The target is a response regulator from Bacteroidota, possibly a single domain of it.

Target sequence: MLNSGPIILIEDDTDDQELIGKAIREVGMSNEIIYLDNGADALQFLVTTTVQPFIILCDMNMPKMNGIELKMRIDENKELRKKSIPFVFFSTTANKMTVNLAYTKMTVQGFFEKSDQYKELVRTLKIIFDYWRESIHPNS

Starting minibinder: SEEEKALRENKANLKNVLDFTVRKGLLSRKKAKEFLEEGKKIKDPGEVLVLISEVFKYAARENQ

The two are predicted to dock like this:
């Protein structure tokens, strides 16, 4: 199955890592979850990994290299672009101004506000993962 | 321009998401059309991404 690669979760807050990781498991995803807490380490992992990730879930605001910078670096790297890994941002406090500034020159596969209700977070993630399993993933 | 390309591609993604949600029974055709018409009025690429986020959130809430 082309969708068996790891889920890359990029989030600097360990409590949010645990919460989102728990929600991913509750969806029923058996994929490995690779936890990274900053954009620089995430870029290094993506450049050196030999596996094809299923999806990247990235918090927009992180120390060292924020999610917007990470996406720009991925888009500048020809080998990473060829992998066509779905890139989805999330944030607890997204607003139109922040998103608009970030995406004026980027193509991003999605943006999701993290819900303060855990059950809603689980259902949102299920819909996102079902979408990417079934739809226009370049390798499907 | 890059902004025009991003706007066009983000609107295409919105349509793909809406088609998916209707096919899976997550949204009615009527509600999906309402979202699509809202998206047609948007001129900022980032606002389209916010709308896609609203579509996923709405679908999640409607399918509890």
């Amino acid at each position: 199955m082309l969708n068996s690669g790891p889920i890359i979760l990029i989030e600097d807050d360990t409590d949010d890592q645990e919460l989102i990781g728990k929600a991913i498991r509750e969806v029923g995803m058996s994929n490995e979850i690779i936890y990274l807490d900053n954009g620089a380490d995430a870029l290094q992992f993506l450049v050196t990994t030999t596996v094809q990730p299923f999806i990247i879930l990235c918090d927009m605001n992180m120390p060292k290299m924020n999610g917007i910078e990470l996406k720009m670096r991925i888009d500048e790297n020809k080998e990473l672009r060829k992998k066509s890994i779905p890139f989805v941002f999330f944030s607890t406090t997204a607003n139109k101004m922040t998103v608009n500034l970030a995406y004026t020159k980027m193509t991003v596969q999605g943006f999701f506000e993290k819900s303060d209700q855990y059950k809603e977070l689980v259902r949102t993630l299920k819909i996102i993962f079902d979408y990417w399993r079934e739809s226009i993933h370049p390798n499907s | 321009s890059e902004e025009e390309k991003a706007l066009r591609e983000n609107k295409a993604n919105l349509k793909n998401v809406l088609d998916f949600t209707v096919r899976k029974g997550l949204l009615s055709r009527k509600k999906a059309k309402e979202f699509l018409e809202e998206g047609k009025k948007i001129k900022d690429p980032g606002e389209v991404l916010v709308l896609i986020s609203e579509v996923f959130k709405y679908a999640a809430r409607e399918n509890q």

All structures and binding outcomes here are computed predictions, not measurements.

The first candidate carries K57Y, in the binder's third helix, and ranks far worse than the starting design, our initial reference. Lys57 lies at the edge of contact with the target's Glu113 and Glu120, whereas tyrosine finds no lasting partner and the binder shifts position. A positive charge probably suits this acidic patch.

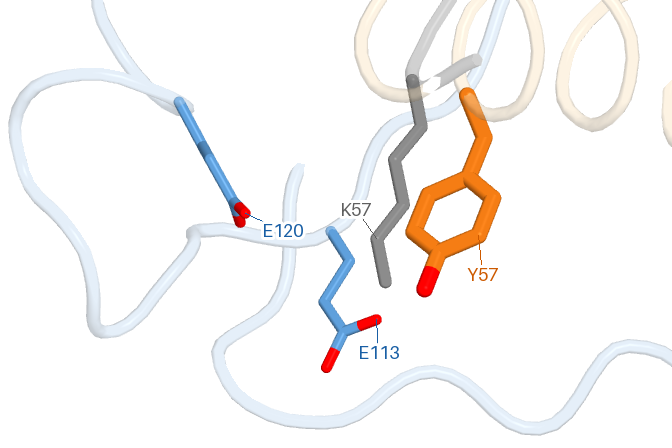
K57Y beside target Glu113 and Glu120, with the old side chain gray, the new one orange and target residues blue. The close-ups each come from a single predicted structure, whose polar contacts are dashed; the description keeps to bonds found in a majority of the models.

Next come E3Y, S53Y and A60Q together, with a strongly negative predicted effect. In the reference, binder Ser53 hydrogen-bonds to the backbone of target Phe111 and Glu113, Ala60 nestles against target Arg123 and Thr124, and Glu3 is peripheral. Larger residues may not fit at 53 and 60, but the candidate cannot be placed reliably, and no single mutation can be blamed.

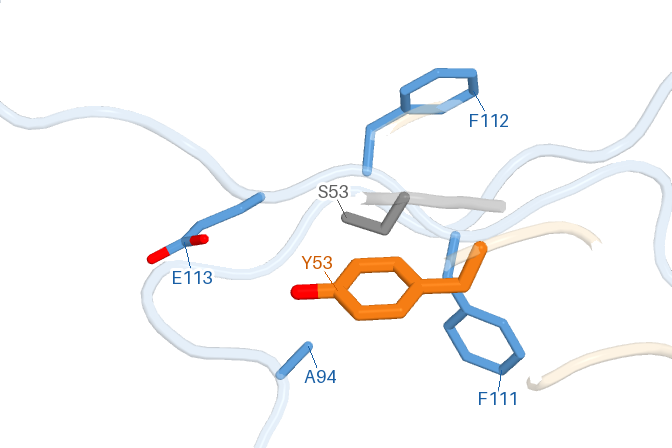
S53Y with target Ala94, Phe111, Phe112 and Glu113.

N63Q, in the binder's tail, ranks about the same. The longer glutamine rests against target Arg123, which asparagine only grazes, but the extra contact brings no evident benefit and the reference stays.

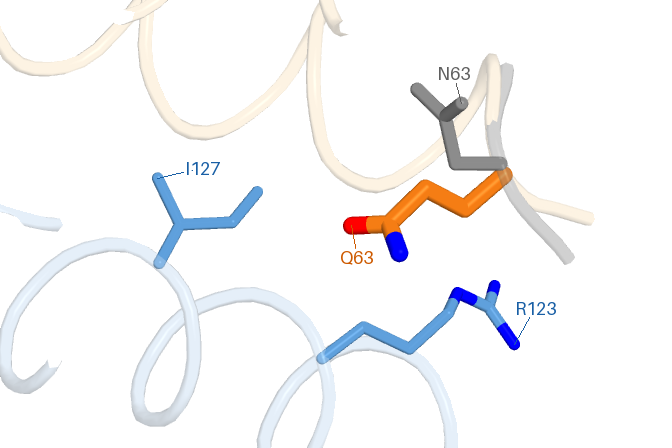
N63Q near target Arg123 and Ile127.

With E2G, at the start of the first helix, the predicted effect is neutral. Binder Glu2 only skims target Thr104 and Lys105, so glycine seemingly has little to lose. The mutation is not kept.

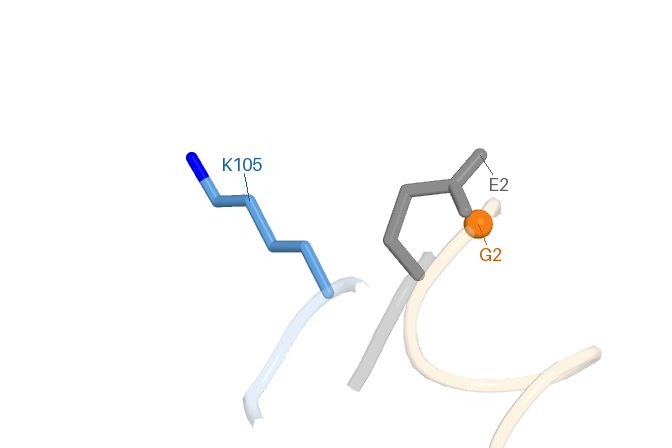
E2G near target Lys105.

V17A, further along that helix, is expected to hurt. Binder Val17 sits against the ring of target Tyr131, which alanine hardly reaches. Binder Phe56 picks up a contact with the ring, apparently too little to replace the lost hydrophobic packing.

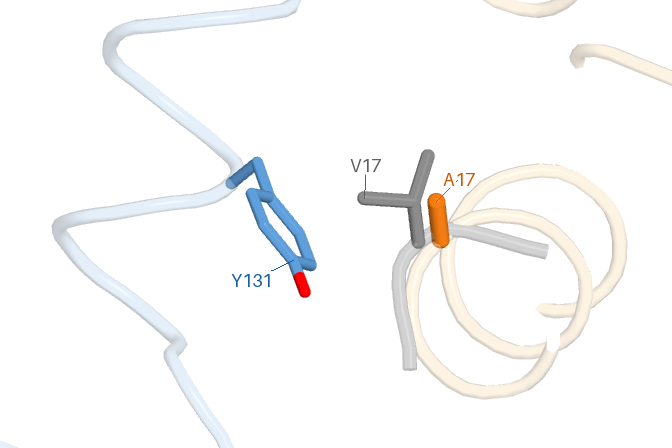
V17A beside target Tyr131.

The combination of K24V, F56D and N63D underperforms badly in silico. It removes binder Lys24's salt bridge to target Glu134 and puts a charge where binder Phe56 meets target Ile127 and Ile128. Burying aspartate among hydrophobic residues is plausibly costly, though the mutations are not separated and the resulting pose is uncertain.

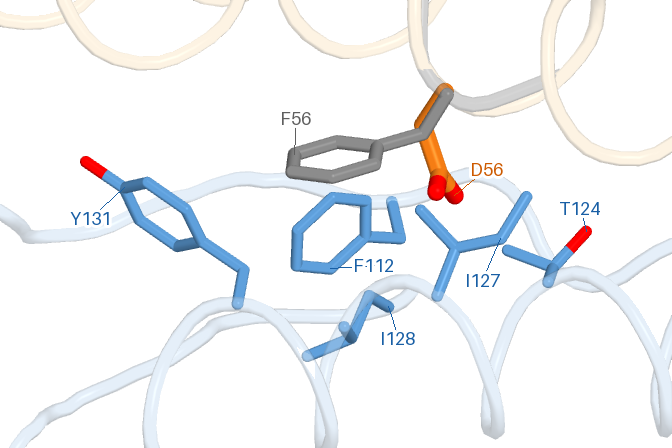
F56D laid onto the reference pose, with target Phe112, Thr124, Ile127, Ile128 and Tyr131.

N13F, in the first helix, is predicted to strengthen binding. Binder Asn13 merely brushes target Val108 and Tyr131, while phenylalanine settles against target Gln109, Tyr131 and Trp132. A large nonpolar ring likely fills space beside these aromatic residues that the small amide leaves open. This candidate becomes the reference.

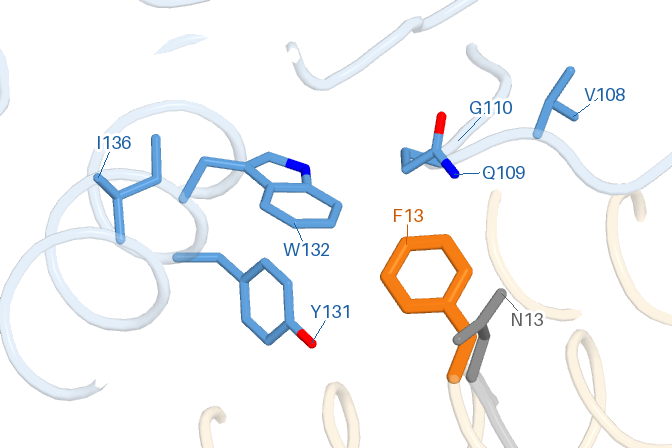
N13F among target Val108, Gln109, Gly110, Tyr131, Trp132 and Ile136.

Adding A59L in the third helix outperforms that reference in silico. Leucine presses against target Ile127, which alanine scarcely reaches, probably covering this hydrophobic spot better. Elsewhere, binder Asn10 gains hydrogen bonds to the backbone of target Met106 and Val108, while binder Ser53 and Ala60 give up some contacts, so the benefit may not be purely local. A59L joins N13F in the reference.

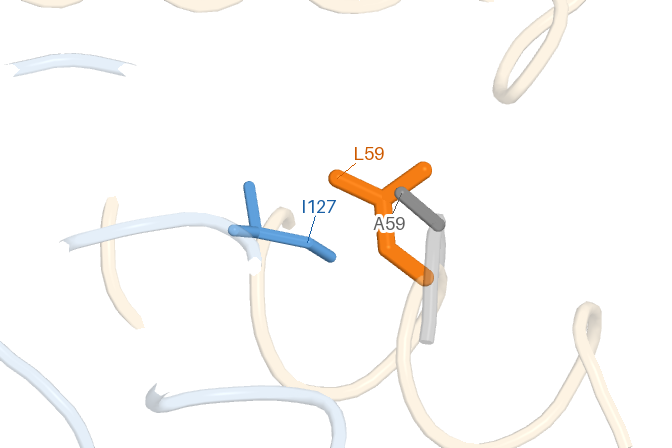
A59L beside target Ile127.

R61Q, near the end of the third helix, leaves the ranking essentially unchanged. Binder Arg61 forms a salt bridge with target Glu120, and glutamine keeps only a glancing contact. That ion pair looks dispensable, though the reference retains arginine.

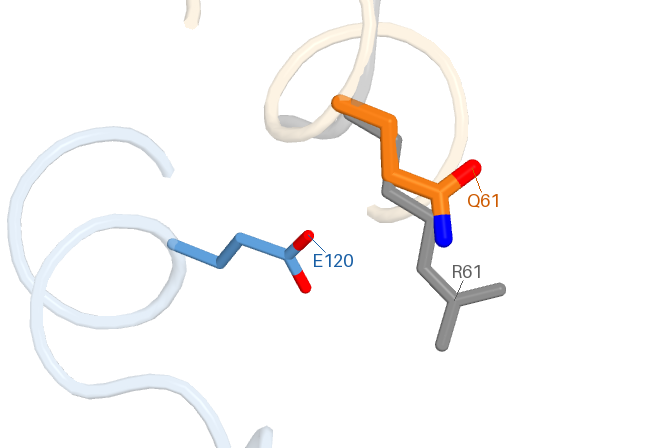
R61Q beside target Glu120.

D44L, in the loop before the third helix, ranks far worse. Binder Asp44 has only marginal contact with target Asn100 and Thr104, and leucine has none that persists, so local contacts do not explain the drop. Binder Asn10 loses its hydrogen bonds to the target backbone and Glu47 leaves target Lys96, hinting at a wider disturbance.

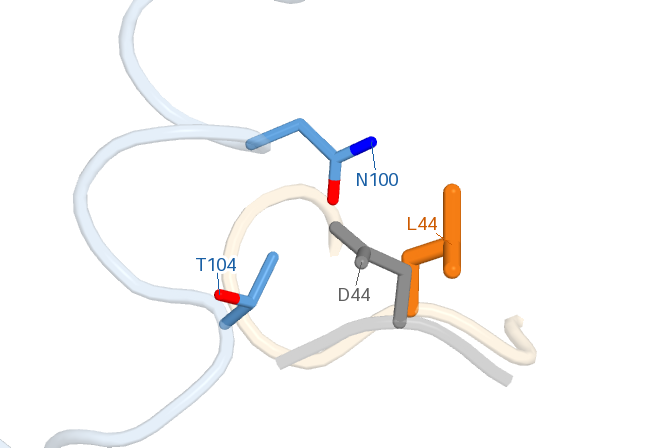
D44L near target Asn100 and Thr104.

Together, E3Y, K24L and K57N are predicted to weaken binding greatly. Binder Tyr3 lies against target Thr104, as glutamate does in the reference. Leu24, however, loses the salt bridge to target Glu134, and Asn57 offers a hydrogen bond where the reference's lysine now pairs with target Glu113. Losing both positive charges is a likely cause, though their shares are unknown.

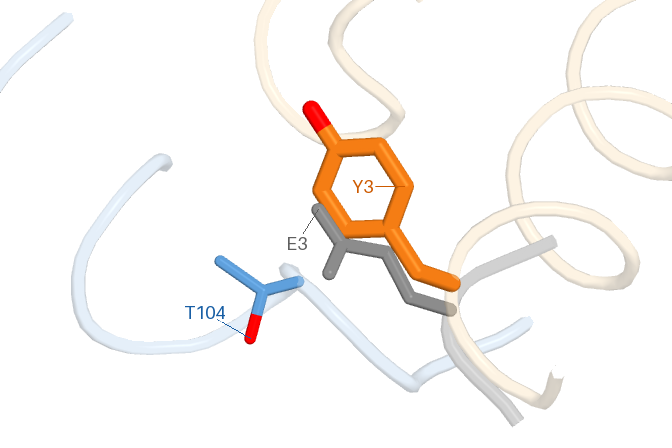
E3Y beside target Thr104.

For T21A, S53A and F56Y, the combined predicted effect is positive. Binder Ala21 gives up threonine's faint contact with target Ile127. In the third helix, Ala53 stays against target Phe111 and Tyr56 against target Ile127 and Ile128, while contacts from these positions to target Phe112 and Thr124 drop away. The contacts do not explain the gain, and no mutation can take individual credit. All three enter the reference.

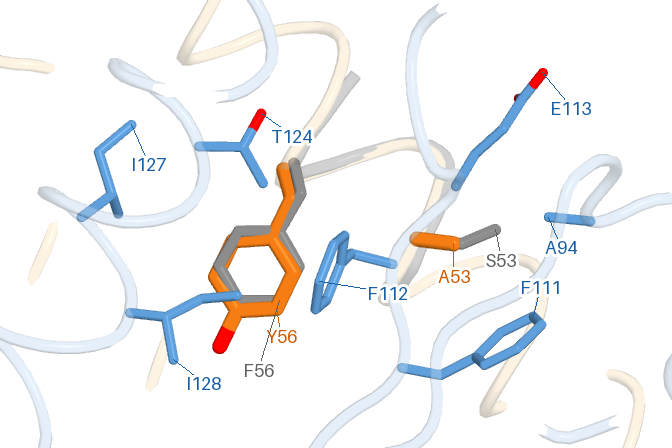
F56Y and S53A with target Ala94, Phe111, Phe112, Glu113, Thr124, Ile127 and Ile128.

A candidate with P45A, K57M and A60M, all in the third helix, ranks far worse. Met57 cannot reproduce lysine's salt bridge to target Glu113, and Met60 adds bulk where the binder's backbone hydrogen-bonds to target Arg123. Either could matter, as could losing the rigid proline, but there is no dependable pose to inspect.

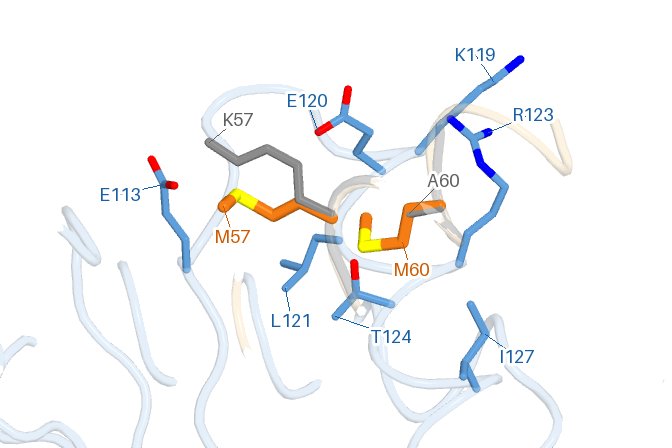
A60M and K57M laid onto the reference pose, with target residues including Glu113, Glu120, Arg123 and Thr124.

In the first helix, A6W, N16Y and K24H are together expected to hurt severely. The reference's Ala6 tucks against target Lys105 and Met106, its Asn16 meets target Tyr131, and its Lys24 pairs with target Glu134. Tryptophan may crowd the target loop, and mostly neutral histidine is a poor stand-in for lysine. Both ideas are tentative, since no convincing complex emerges.

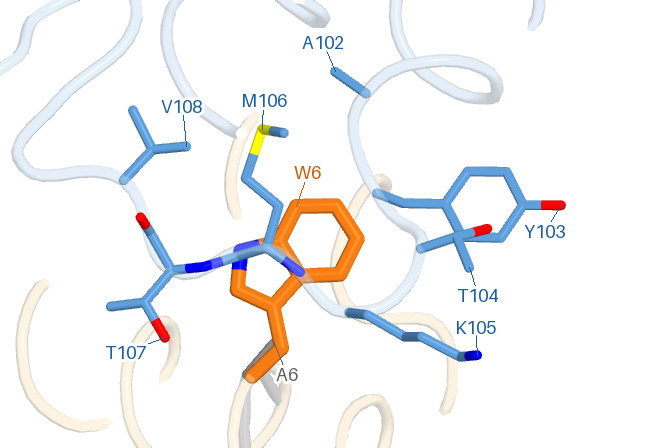
A6W laid onto the reference pose, beside target residues Ala102 through Val108.

F20R, also in the first helix, underperforms by a wide margin in silico. Binder Phe20 spreads across target Asp130, Tyr131 and Glu134. Arginine still touches Tyr131 and forms a salt bridge with Glu134, but binder Arg23 loses its own bridge to that residue. The mutation seems to trade one ion pair for another while sacrificing broad aromatic packing.

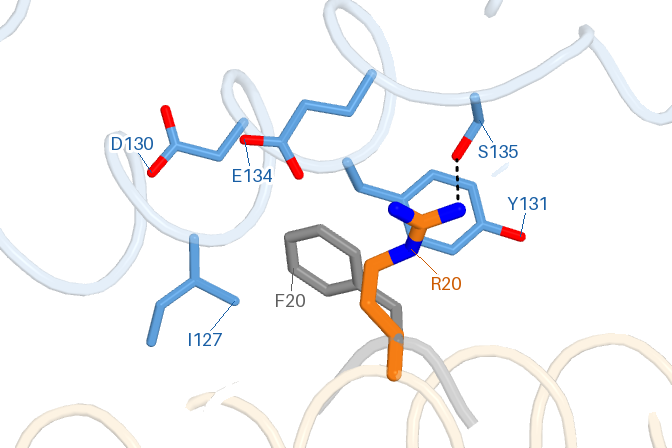
F20R with target Ile127, Asp130, Tyr131, Glu134 and Ser135.

K24E, a helical turn further on, is predicted to weaken binding. The binder's salt bridge to target Glu134 gives way to two neighbouring negative charges, which presumably repel.

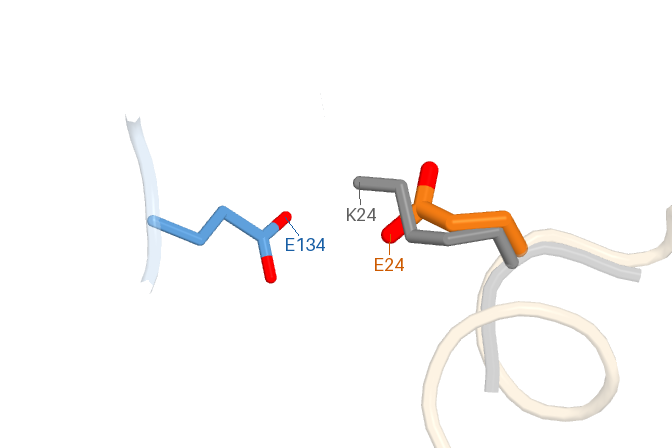
K24E beside target Glu134.

At the same position, K24F ranks far worse than the reference. Phenylalanine leans on target Glu134 but cannot pair with its charge. The lost salt bridge could account for both Lys24 results, and both also cost binder Asn10 its hydrogen bond to target Val108. The contacts leave unclear why phenylalanine fares worse than glutamate.

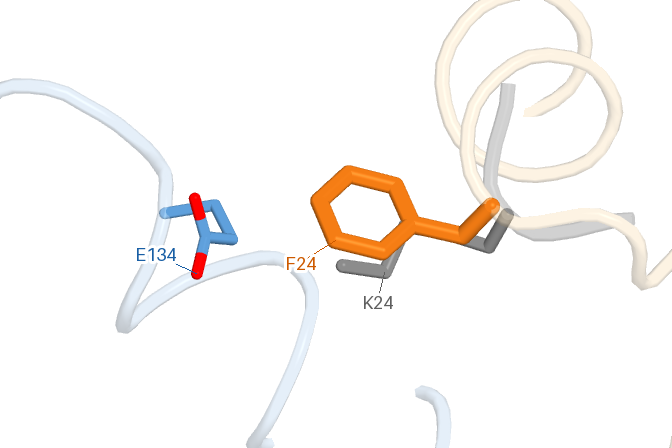
K24F beside target Glu134.

The best design overall carries N13F, T21A, S53A, F56Y and A59L. It ranks far better than the start, and its interface is predicted with confidence.

Final sequence: SEEEKALRENKAFLKNVLDFAVRKGLLSRKKAKEFLEEGKKIKDPGEVLVLIAEVYKYLARENQ

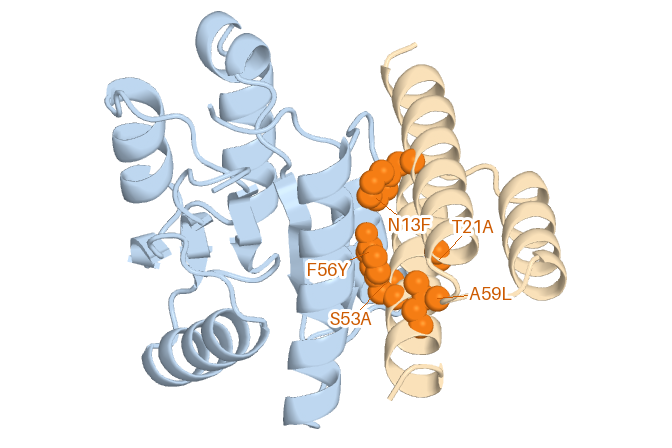
The final complex, with the target pale blue, the binder pale orange and side chains that differ from the start as orange spheres.

Against this target, the predictions favor hydrophobic coverage of the helix bearing Ile127, Ile128, Tyr131 and Trp132. On the binder, that means phenylalanine at 13 and 20, an aromatic ring at 56, leucine at 59, and valine over alanine at 17. The clearest individual gains come from enlarging side chains that fall just short of this surface.

Around that patch, the predictions favor binder lysines at 24 and 57, facing target Glu134 and Glu113, while the charge at binder position 61 appears optional. Hydrogen bonds from binder Glu9 and Asn10 to the target loop spanning Met106 to Val108 look worth preserving, although neither residue is mutated here. Asp44 also looks worth keeping on the binder, despite its sparse contacts. Small residues seem safest at binder positions 6, 53 and 60, and a charge at 56 looks risky, but that evidence comes only from combined mutations. Above all, the predictions argue against replacing either lysine or giving up the aromatic ring at binder position 20 for a salt bridge.